The target is XisI, a protein from an Anaerolineae bacterium. The site in question combines several strands with the loops around them, and offers a mix of aromatic, aliphatic and charged side chains.

Target sequence: MNDTPQLIHIVQYEVDDYAKGTTFGGITYPISDAERQTYSVIIVPDVPRKYKAGVVVVARVLNDKVIIDEDITDRPLWEELVRAGIPREQIILAYAGEKAPEPPES

The starting design, an 87-residue minibinder: GKAAAKKLAELLLKNGFFPYGYFPGPEEFLELVEEKYPDFFKKAMKVASNPNATEEEKVKVRKEMRKVLDENEKEAREIYERYKALQ

The two are predicted to dock like this:
Amino acid sequence: MNDTPQLIHIVQYEVDDYAKGTTFGGITYPISDAERQTYSVIIVPDVPRKYKAGVVVVARVLNDKVIIDEDITDRPLWEELVRAGIPREQIILAYAGEKAPEPPES
Amino acid sequence: GKAAAKKLAELLLKNGFFPYGYFPGPEEFLELVEEKYPDFFKKAMKVASNPNATEEEKVKVRKEMRKVLDENEKEAREIYERYKALQ
Repeated sequence: MNDTPQLIHIVQYEVDDYAKGTTFGGITYPISDAERQTYSVIIVPDVPRKYKAGVVVVARVLNDKVIIDEDITDRPLWEELVRAGIPREQIILAYAGEKAPEPPES
Repeated sequence: GKAAAKKLAELLLKNGFFPYGYFPGPEEFLELVEEKYPDFFKKAMKVASNPNATEEEKVKVRKEMRKVLDENEKEAREIYERYKALQ
């Protein structure tokens, strides 16, 4: 169930879900680089520019693994991926210090 | 106080606990949090200032902060609108 194209579909679907849960004060955008299999949600403040835009979640698909580089949410992405059928052992929590493979050349 | 709220806001920003774009004027909201939820405020400060805090500890703080925000949505909106009007 977790060949690379199916893994990409699940990851992109679950990451994009984080662009739906914003409250007031900011606008979320799903930002993807499909060439590098990188999926993210950023938040941009809808008030003056002195507040920084920020990263909500960032995930990459590399071979048969999902690498989560950033997650500042109260609903961890890795839990959602497991619920969607990705085994925990295929998920690397880089933001928590788990060792991630080096990315291929860009 | 104001100094403590400013310190927590800086730690949260630096350590990625809250996306600041959600909520204008986090210092003002955190003053409310310190007044109404002093035990939670102390817990959040402890976790945010601990470089060895686990991801589980951070998630717990984030979940609690969301509940606090939901319970104080009207005040949070008033702070947001005042801050936006000053711009």

At the start, the binder meets the target mostly through its fourth helix, with a little help from the region leading into its second. Each step modifies the best design so far. All structures and changes in binding described here are computed, and none has been checked by experiment.

The first step puts asparagine in place of Gly16 and glutamate in place of Tyr20, both in the loop before the second helix. The design ranks better. Gly16 only grazed the target's Ile72, whereas the asparagine's amide hydrogen-bonds to target Glu70. Tyr20 had no lasting partner, but glutamate lies against the target's Tyr51 and Lys52 and hydrogen-bonds to the Lys52 backbone. The binder shifts position, and either new polar link could be helping. Both substitutions are kept.

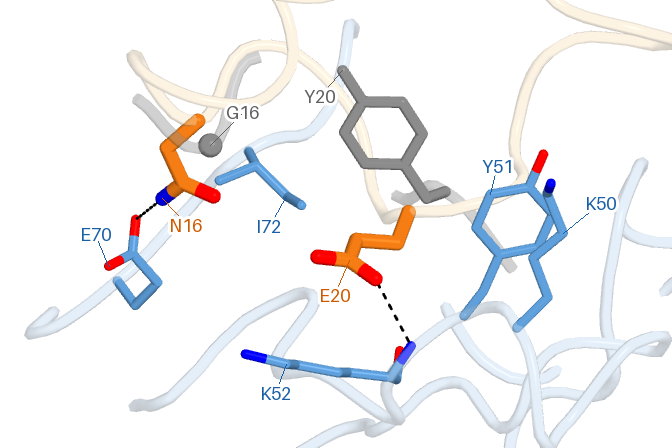
Glutamate in place of Tyr20 and asparagine in place of Gly16 near target Tyr51, Lys52 and Glu70, with old side chains gray, new ones orange and target residues blue. Only one of the repeated predictions is pictured each time, with dashes for its possible hydrogen bonds; the text follows the consensus of the predictions, so the two can differ.

Next come glutamate in place of Lys7 in the first helix, methionine in place of Phe23 in the loop, and valine in place of Pro26 in the second helix. The predicted effect is negative. Of the three, only Met23 reaches the target, at Phe24. The binder moves and its Glu20 loses the bond to target Lys52, which may outweigh that gain.

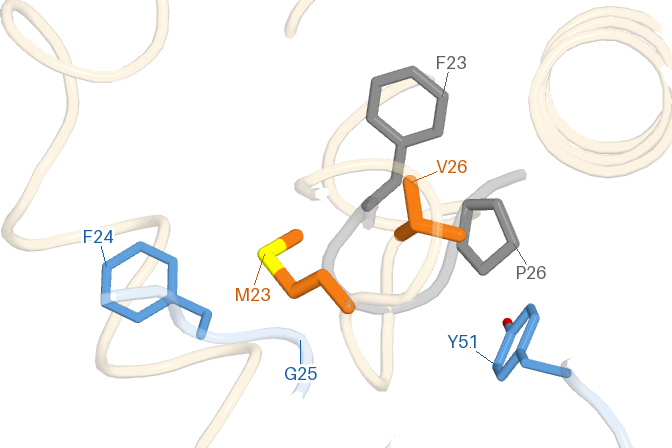
Methionine in place of Phe23 and valine in place of Pro26, with target Phe24, Gly25 and Tyr51.

With methionine in place of both Phe18 and Phe23 in the loop, the design underperforms in silico. Position 18 still just brushes the target's Ile72, while Met23 finds target Gly25, Pro45 and Tyr51. The cost may lie nearby: binder Pro19 leaves the target's Ile43 and Ile72, and binder Glu20 approaches target Asp74, another negative charge.

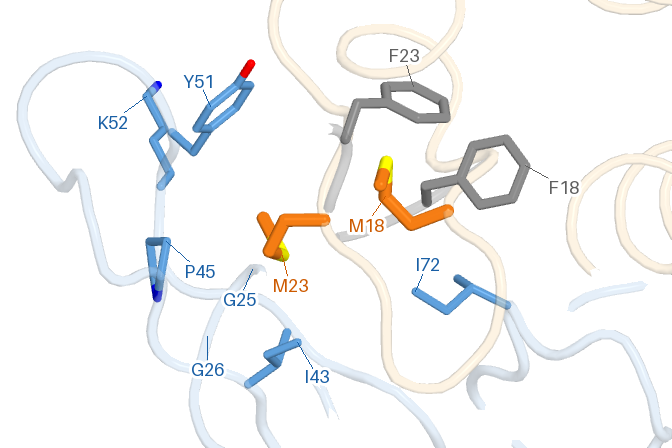
Methionine in place of Phe18 and Phe23 near target Pro45, Tyr51 and Ile72, with the old binder overlaid on the new pose.

Pairing methionine in place of Phe23 with serine in place of Tyr83, on the fourth helix, ranks worse. The tyrosine rested against the target's Lys50 and Tyr51 and hydrogen-bonded to both. Serine, a hydroxyl without the ring, keeps only the bond to Lys50, and Met23 offers no steady contact in return.

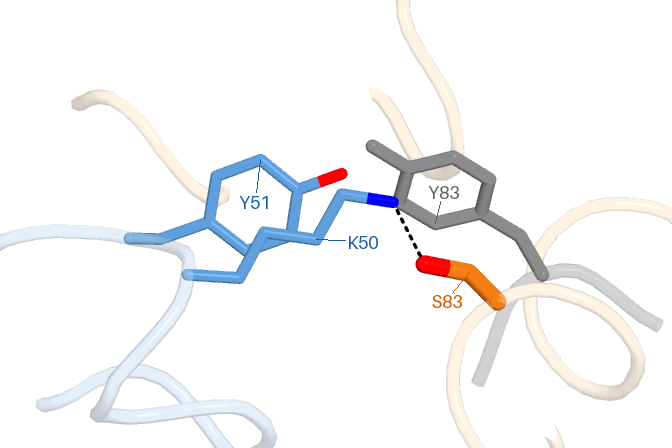
Serine in place of Tyr83, beside target Lys50 and Tyr51.

Glutamate in place of Lys7 plus methionine in place of Phe18 is predicted to be damaging. Neither position changes its own contacts, but the binder shifts. Once again its Pro19 loses both isoleucine partners and its Glu20 nears the target's Asp74, a plausible source of repulsion.

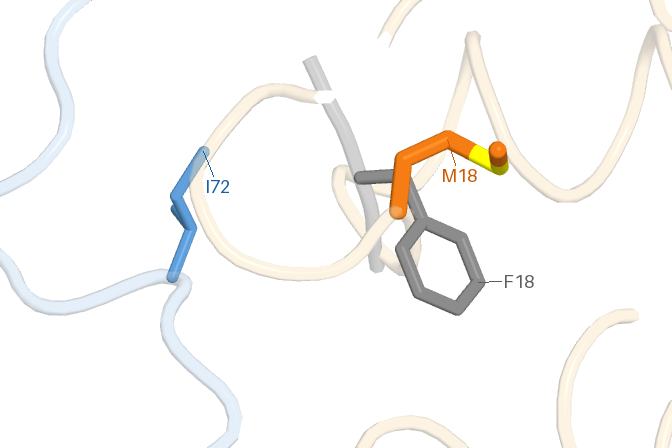
Methionine in place of Phe18, with target Ile72.

The next step combines methionine in place of Phe18 and Phe23 with isoleucine in place of Val68, on the fourth helix. It ranks worse. None of the new side chains does more than skim the target. Binder Lys84 gains contact with target Asp46, but binder Glu20 gives up its bond to the target's Lys52 backbone.

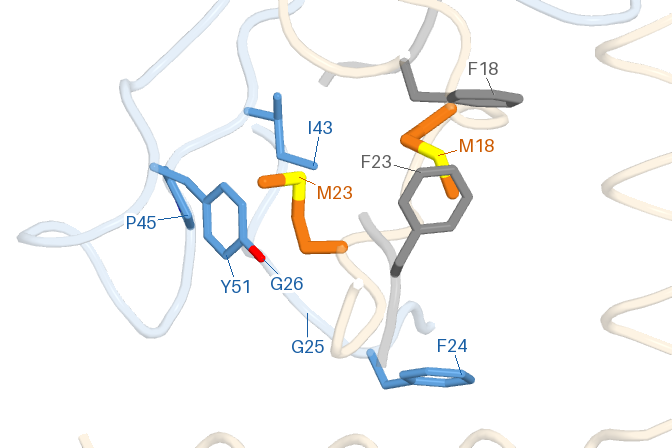
Methionine in place of Phe18 and Phe23 near target Phe24, Ile43 and Tyr51, with the old binder overlaid on the new pose.

Using just methionine in place of Phe18 and isoleucine in place of Val68 also has a negative predicted effect. Met18 hardly meets the target and Ile68 has no stable partner there, so the cause is probably indirect. The binder's Pro19 comes off target Ile43 and Ile72, and its Glu20 comes off target Tyr51.

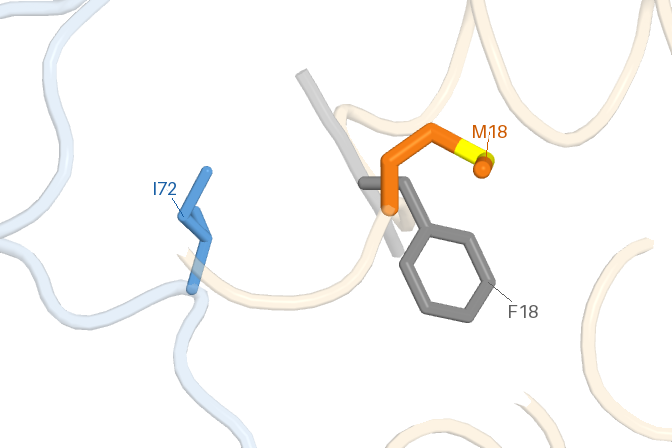
Methionine in place of Phe18, next to target Ile72.

A design with valine in place of Pro26 and serine in place of Tyr83 underperforms in silico. Valine settles against the target's Tyr51, which proline only grazed. Ser83, however, retains none of the tyrosine's contacts, and binder Glu20 lets go of target Tyr51 and Lys52. One small hydrophobic gain apparently cannot cover these losses.

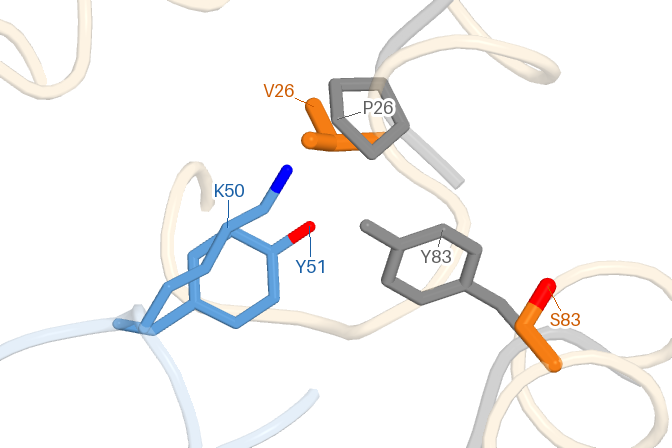
Serine in place of Tyr83 and valine in place of Pro26, with target Lys50 and Tyr51.

On the fourth helix, threonine in place of Arg62 and methionine in place of Arg66 are predicted to be severely damaging. Arg62 lay along the target's Ile72, Thr73 and Asp74 and hydrogen-bonded to the Ile72 backbone, while Arg66 formed a salt bridge with Asp74. The variant cannot be placed reliably on the target, perhaps because two positive charges have gone from beside an acidic loop.

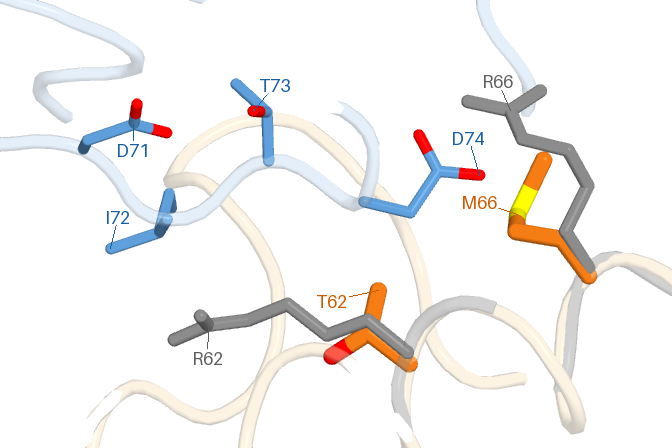
Threonine in place of Arg62 and methionine in place of Arg66, overlaid on the earlier pose by target Ile72, Thr73 and Asp74.

Proline in place of Phe17, in the loop, together with asparagine in place of Arg66 ranks far worse. Phe17 had only a glancing contact with target Ile72, but proline could distort the loop, and neutral asparagine cannot form the salt bridge to target Asp74. No dependable binding mode emerges, and the two effects cannot be separated.

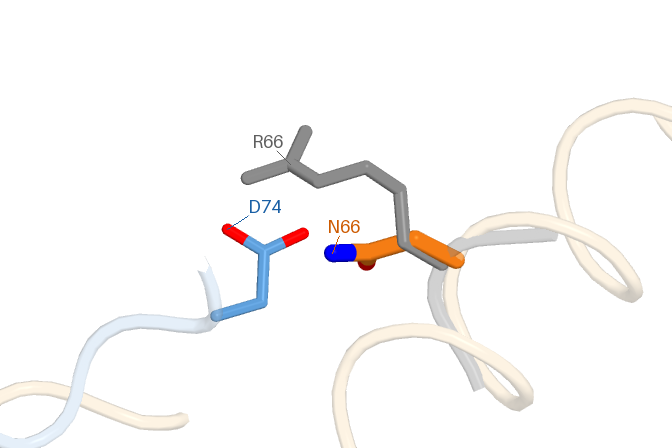
Asparagine in place of Arg66, overlaid on the earlier pose by target Asp74.

Another step sets methionine in place of Phe18, alanine in place of Gly21 and methionine in place of Phe23. It outperforms the best design so far in silico. Met18 still skims target Ile72, Met23 meets target Phe24, and Ala21 loses glycine's faint touch on target Gly25 and Tyr51. As the binder repositions, its Asn16 bonds to the target's Val55 backbone and leans on Ile72, and its Tyr22 reaches target Ile43, although Pro19 and Glu20 each lose contacts.

The two methionines alone ranked worse, so alanine makes the difference in this setting. Being less flexible than glycine, it may favor a loop shape that presents its neighbors better. All three substitutions carry forward.

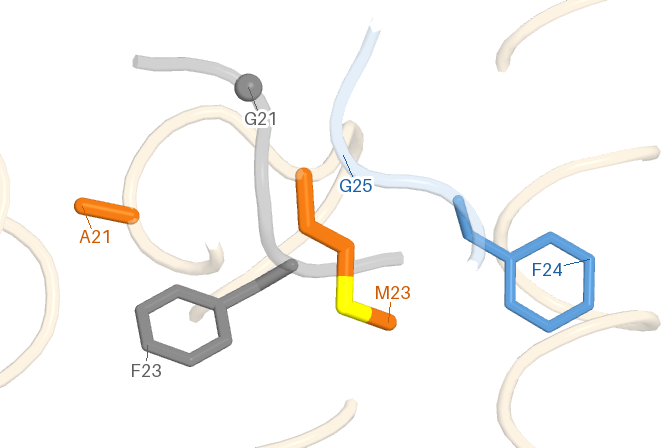
Methionine in place of Phe23 and alanine in place of Gly21 near target Phe24 and Gly25, with the old binder overlaid on the new pose.

With glutamate in place of Lys7 and isoleucine in place of Val68, the predicted effect is strongly negative. Neither position holds the target before or after, so their own contacts give no explanation. The binder does shift, gaining some loop contacts while its Asn16 loses the bond to target Val55 and its Tyr22 leaves target Ile43 and Lys52.

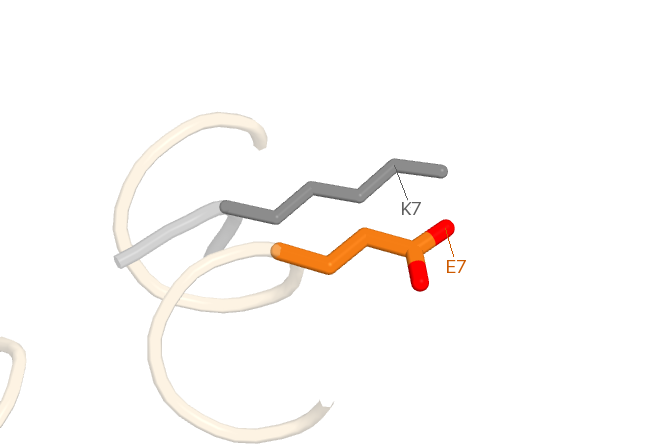
Glutamate in place of Lys7, with no target residue near enough to draw.

In the loop, glycine in place of Asn16 and arginine in place of Pro19 rank worse. Arginine keeps proline's contact with target Ile72 and adds target Val56. But position 16 no longer bonds to the target's Val55 backbone, and binder Tyr22 slips off target Lys52 and Ala53, which seems a poor exchange.

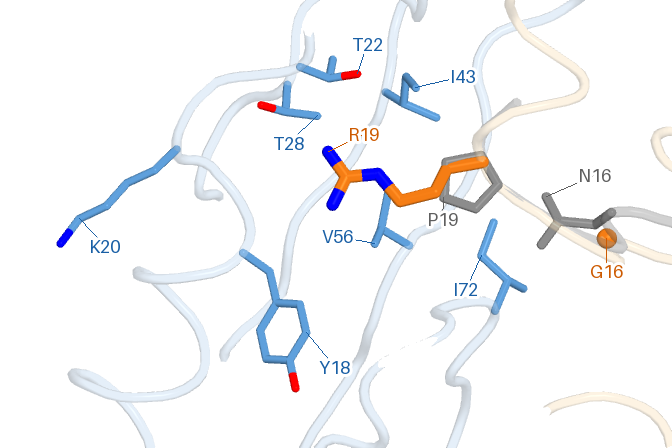
Arginine in place of Pro19 and glycine in place of Asn16, with target residues including Ile43, Val56 and Ile72.

Tryptophan in place of Met23, threonine in place of Arg62 and asparagine in place of Glu73, on the fourth helix, greatly underperform in silico. Met23 sat against target Phe24, which Glu73 brushed, and Arg62 bonded to the target's Ile72 backbone. The modelled complex is too uncertain to read. Tryptophan may be too bulky or threonine too short, but no single substitution can be blamed.

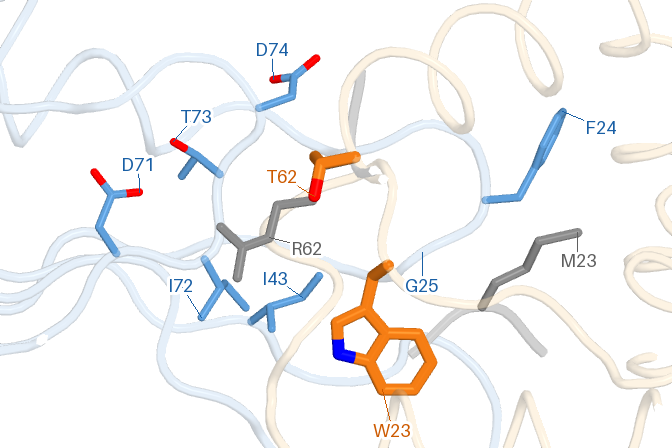
Tryptophan in place of Met23 and threonine in place of Arg62, overlaid on the earlier pose by target Phe24, Ile72 and Asp74.

Putting asparagine in place of Arg62 and lysine in place of Tyr80 ranks far worse. Both sit on the fourth helix, where Tyr80 lay against target Phe24 and hydrogen-bonded to target Asp46. Lysine lacks that ring, and asparagine lacks arginine's reach along the target's Ile72 to Asp74. Either loss might explain why no trustworthy placement is found.

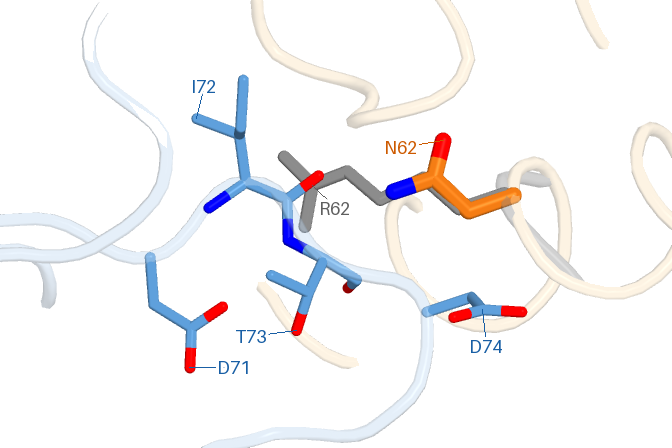
Asparagine in place of Arg62, overlaid on the earlier pose by target Asp71 through Asp74.

Phenylalanine in place of Met18 with asparagine in place of Tyr22 is predicted to be highly damaging. Position 18 only skims target Ile72 either way. The tyrosine, though, spread across the target's Ile43, Lys52, Ala53 and Gly54, while the small polar asparagine merely brushes that area. Losing the ring is the likelier cause, although it is not tested alone.

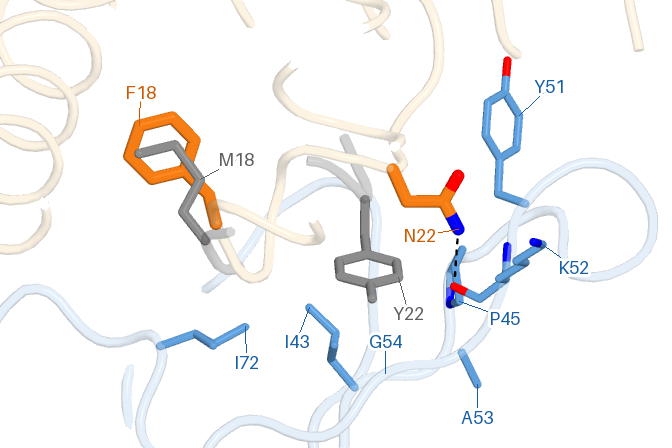
Asparagine in place of Tyr22 and phenylalanine in place of Met18, with target Ile43, Lys52, Ala53, Gly54 and Ile72.

For phenylalanine in place of Met23 and tyrosine in place of Arg66, the predicted effect is sharply negative. Met23 touched target Phe24, and Arg66 paired with target Asp74. Rigid rings may fit less easily than these flexible chains, but the variant's position is too uncertain to show new contacts.

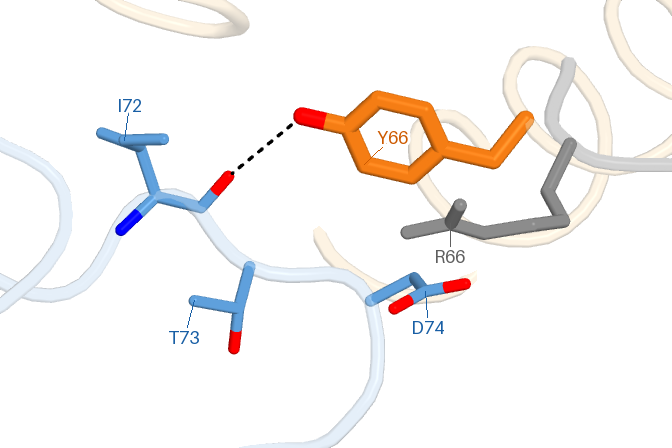
Tyrosine in place of Arg66, overlaid on the earlier pose by target Ile72, Thr73 and Asp74.

Glutamate in place of Lys7 and valine in place of Pro26 are together predicted to be advantageous, and both are kept. The contacts do not say why: neither position steadily touches the target before or after, and binder Arg66 even loses its salt bridge to target Asp74. The same pair ranked worse in a variant lacking Met18 and Ala21, so its effect may depend on the loop.

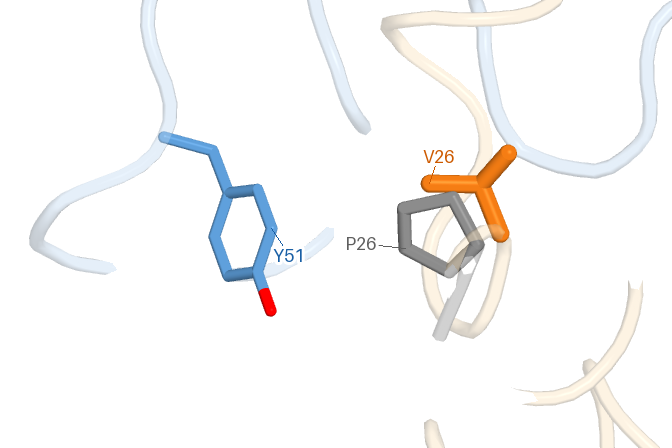
Valine in place of Pro26, with target Tyr51.

Threonine in place of Arg62 and tyrosine in place of its neighbor Lys63 rank far worse. The original residues hydrogen-bonded to the target's backbone at Ile72 and Asp74, respectively. Without them no credible complex is predicted, consistent with this acidic loop preferring long, positively charged partners.

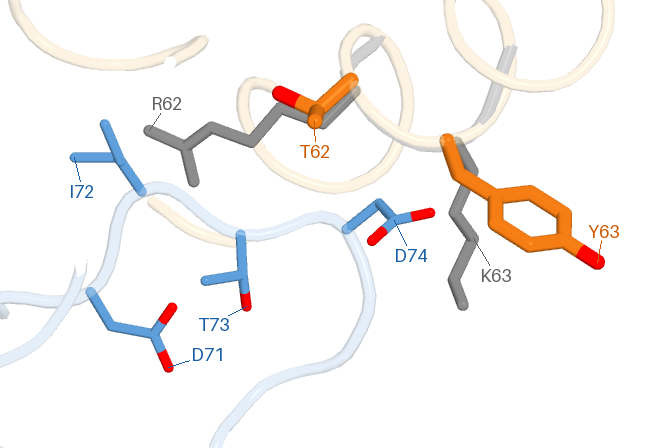
Threonine in place of Arg62 and tyrosine in place of Lys63, overlaid on the earlier pose by target Asp71 through Asp74.

The best design overall differs from the start by Glu7, Asn16, Met18, Glu20, Ala21, Met23 and Val26. It ranks far better than the starting design, and its interface is predicted with confidence.

Final sequence: GKAAAKELAELLLKNNFMPEAYMPGVEEFLELVEEKYPDFFKKAMKVASNPNATEEEKVKVRKEMRKVLDENEKEAREIYERYKALQ

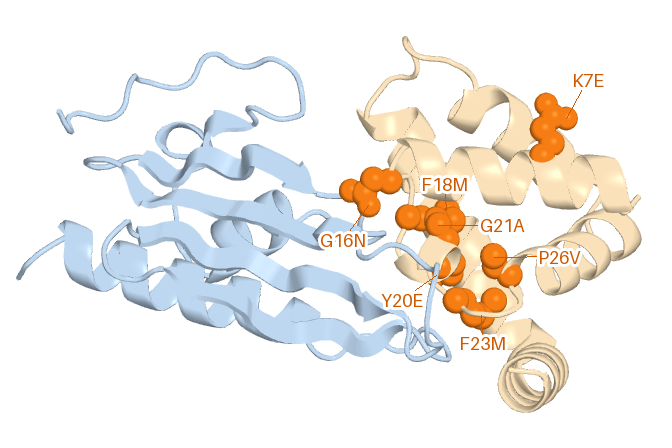
The whole final complex, with the target pale blue, the binder pale orange and the side chains that differ from the start as orange spheres.

The predictions favor a binder that holds this target with both a helix and a loop. On the helix, they favor long, positive hydrogen-bond donors, Arg62 and Lys63, against the target's Ile72 to Asp74. Tyrosines suit binder positions 80 and 83, offering rings to target Phe24 and Tyr51 and hydrogen bonds to Asp46 and Tyr51. The binder's Met23, Leu69, Glu73, Ala76 and Arg77 also gather around target Phe24. In the loop, the favored pattern is asparagine at 16 for the target's Val55 backbone, alanine rather than glycine at 21, and a broad aromatic side chain at 22, over target Ile43 and Lys52 to Gly54.

The predictions argue against trading those tyrosines for small polar or charged residues, and against bringing an acidic side chain near target Asp74. Every variant that replaces Arg62 or Arg66 ranks far worse, so both are best left alone, though neither is changed in isolation and the Arg66 salt bridge is absent from the final model. Even substitutions with no target contact deserve caution, since their predicted effect can reverse with the changes that accompany them.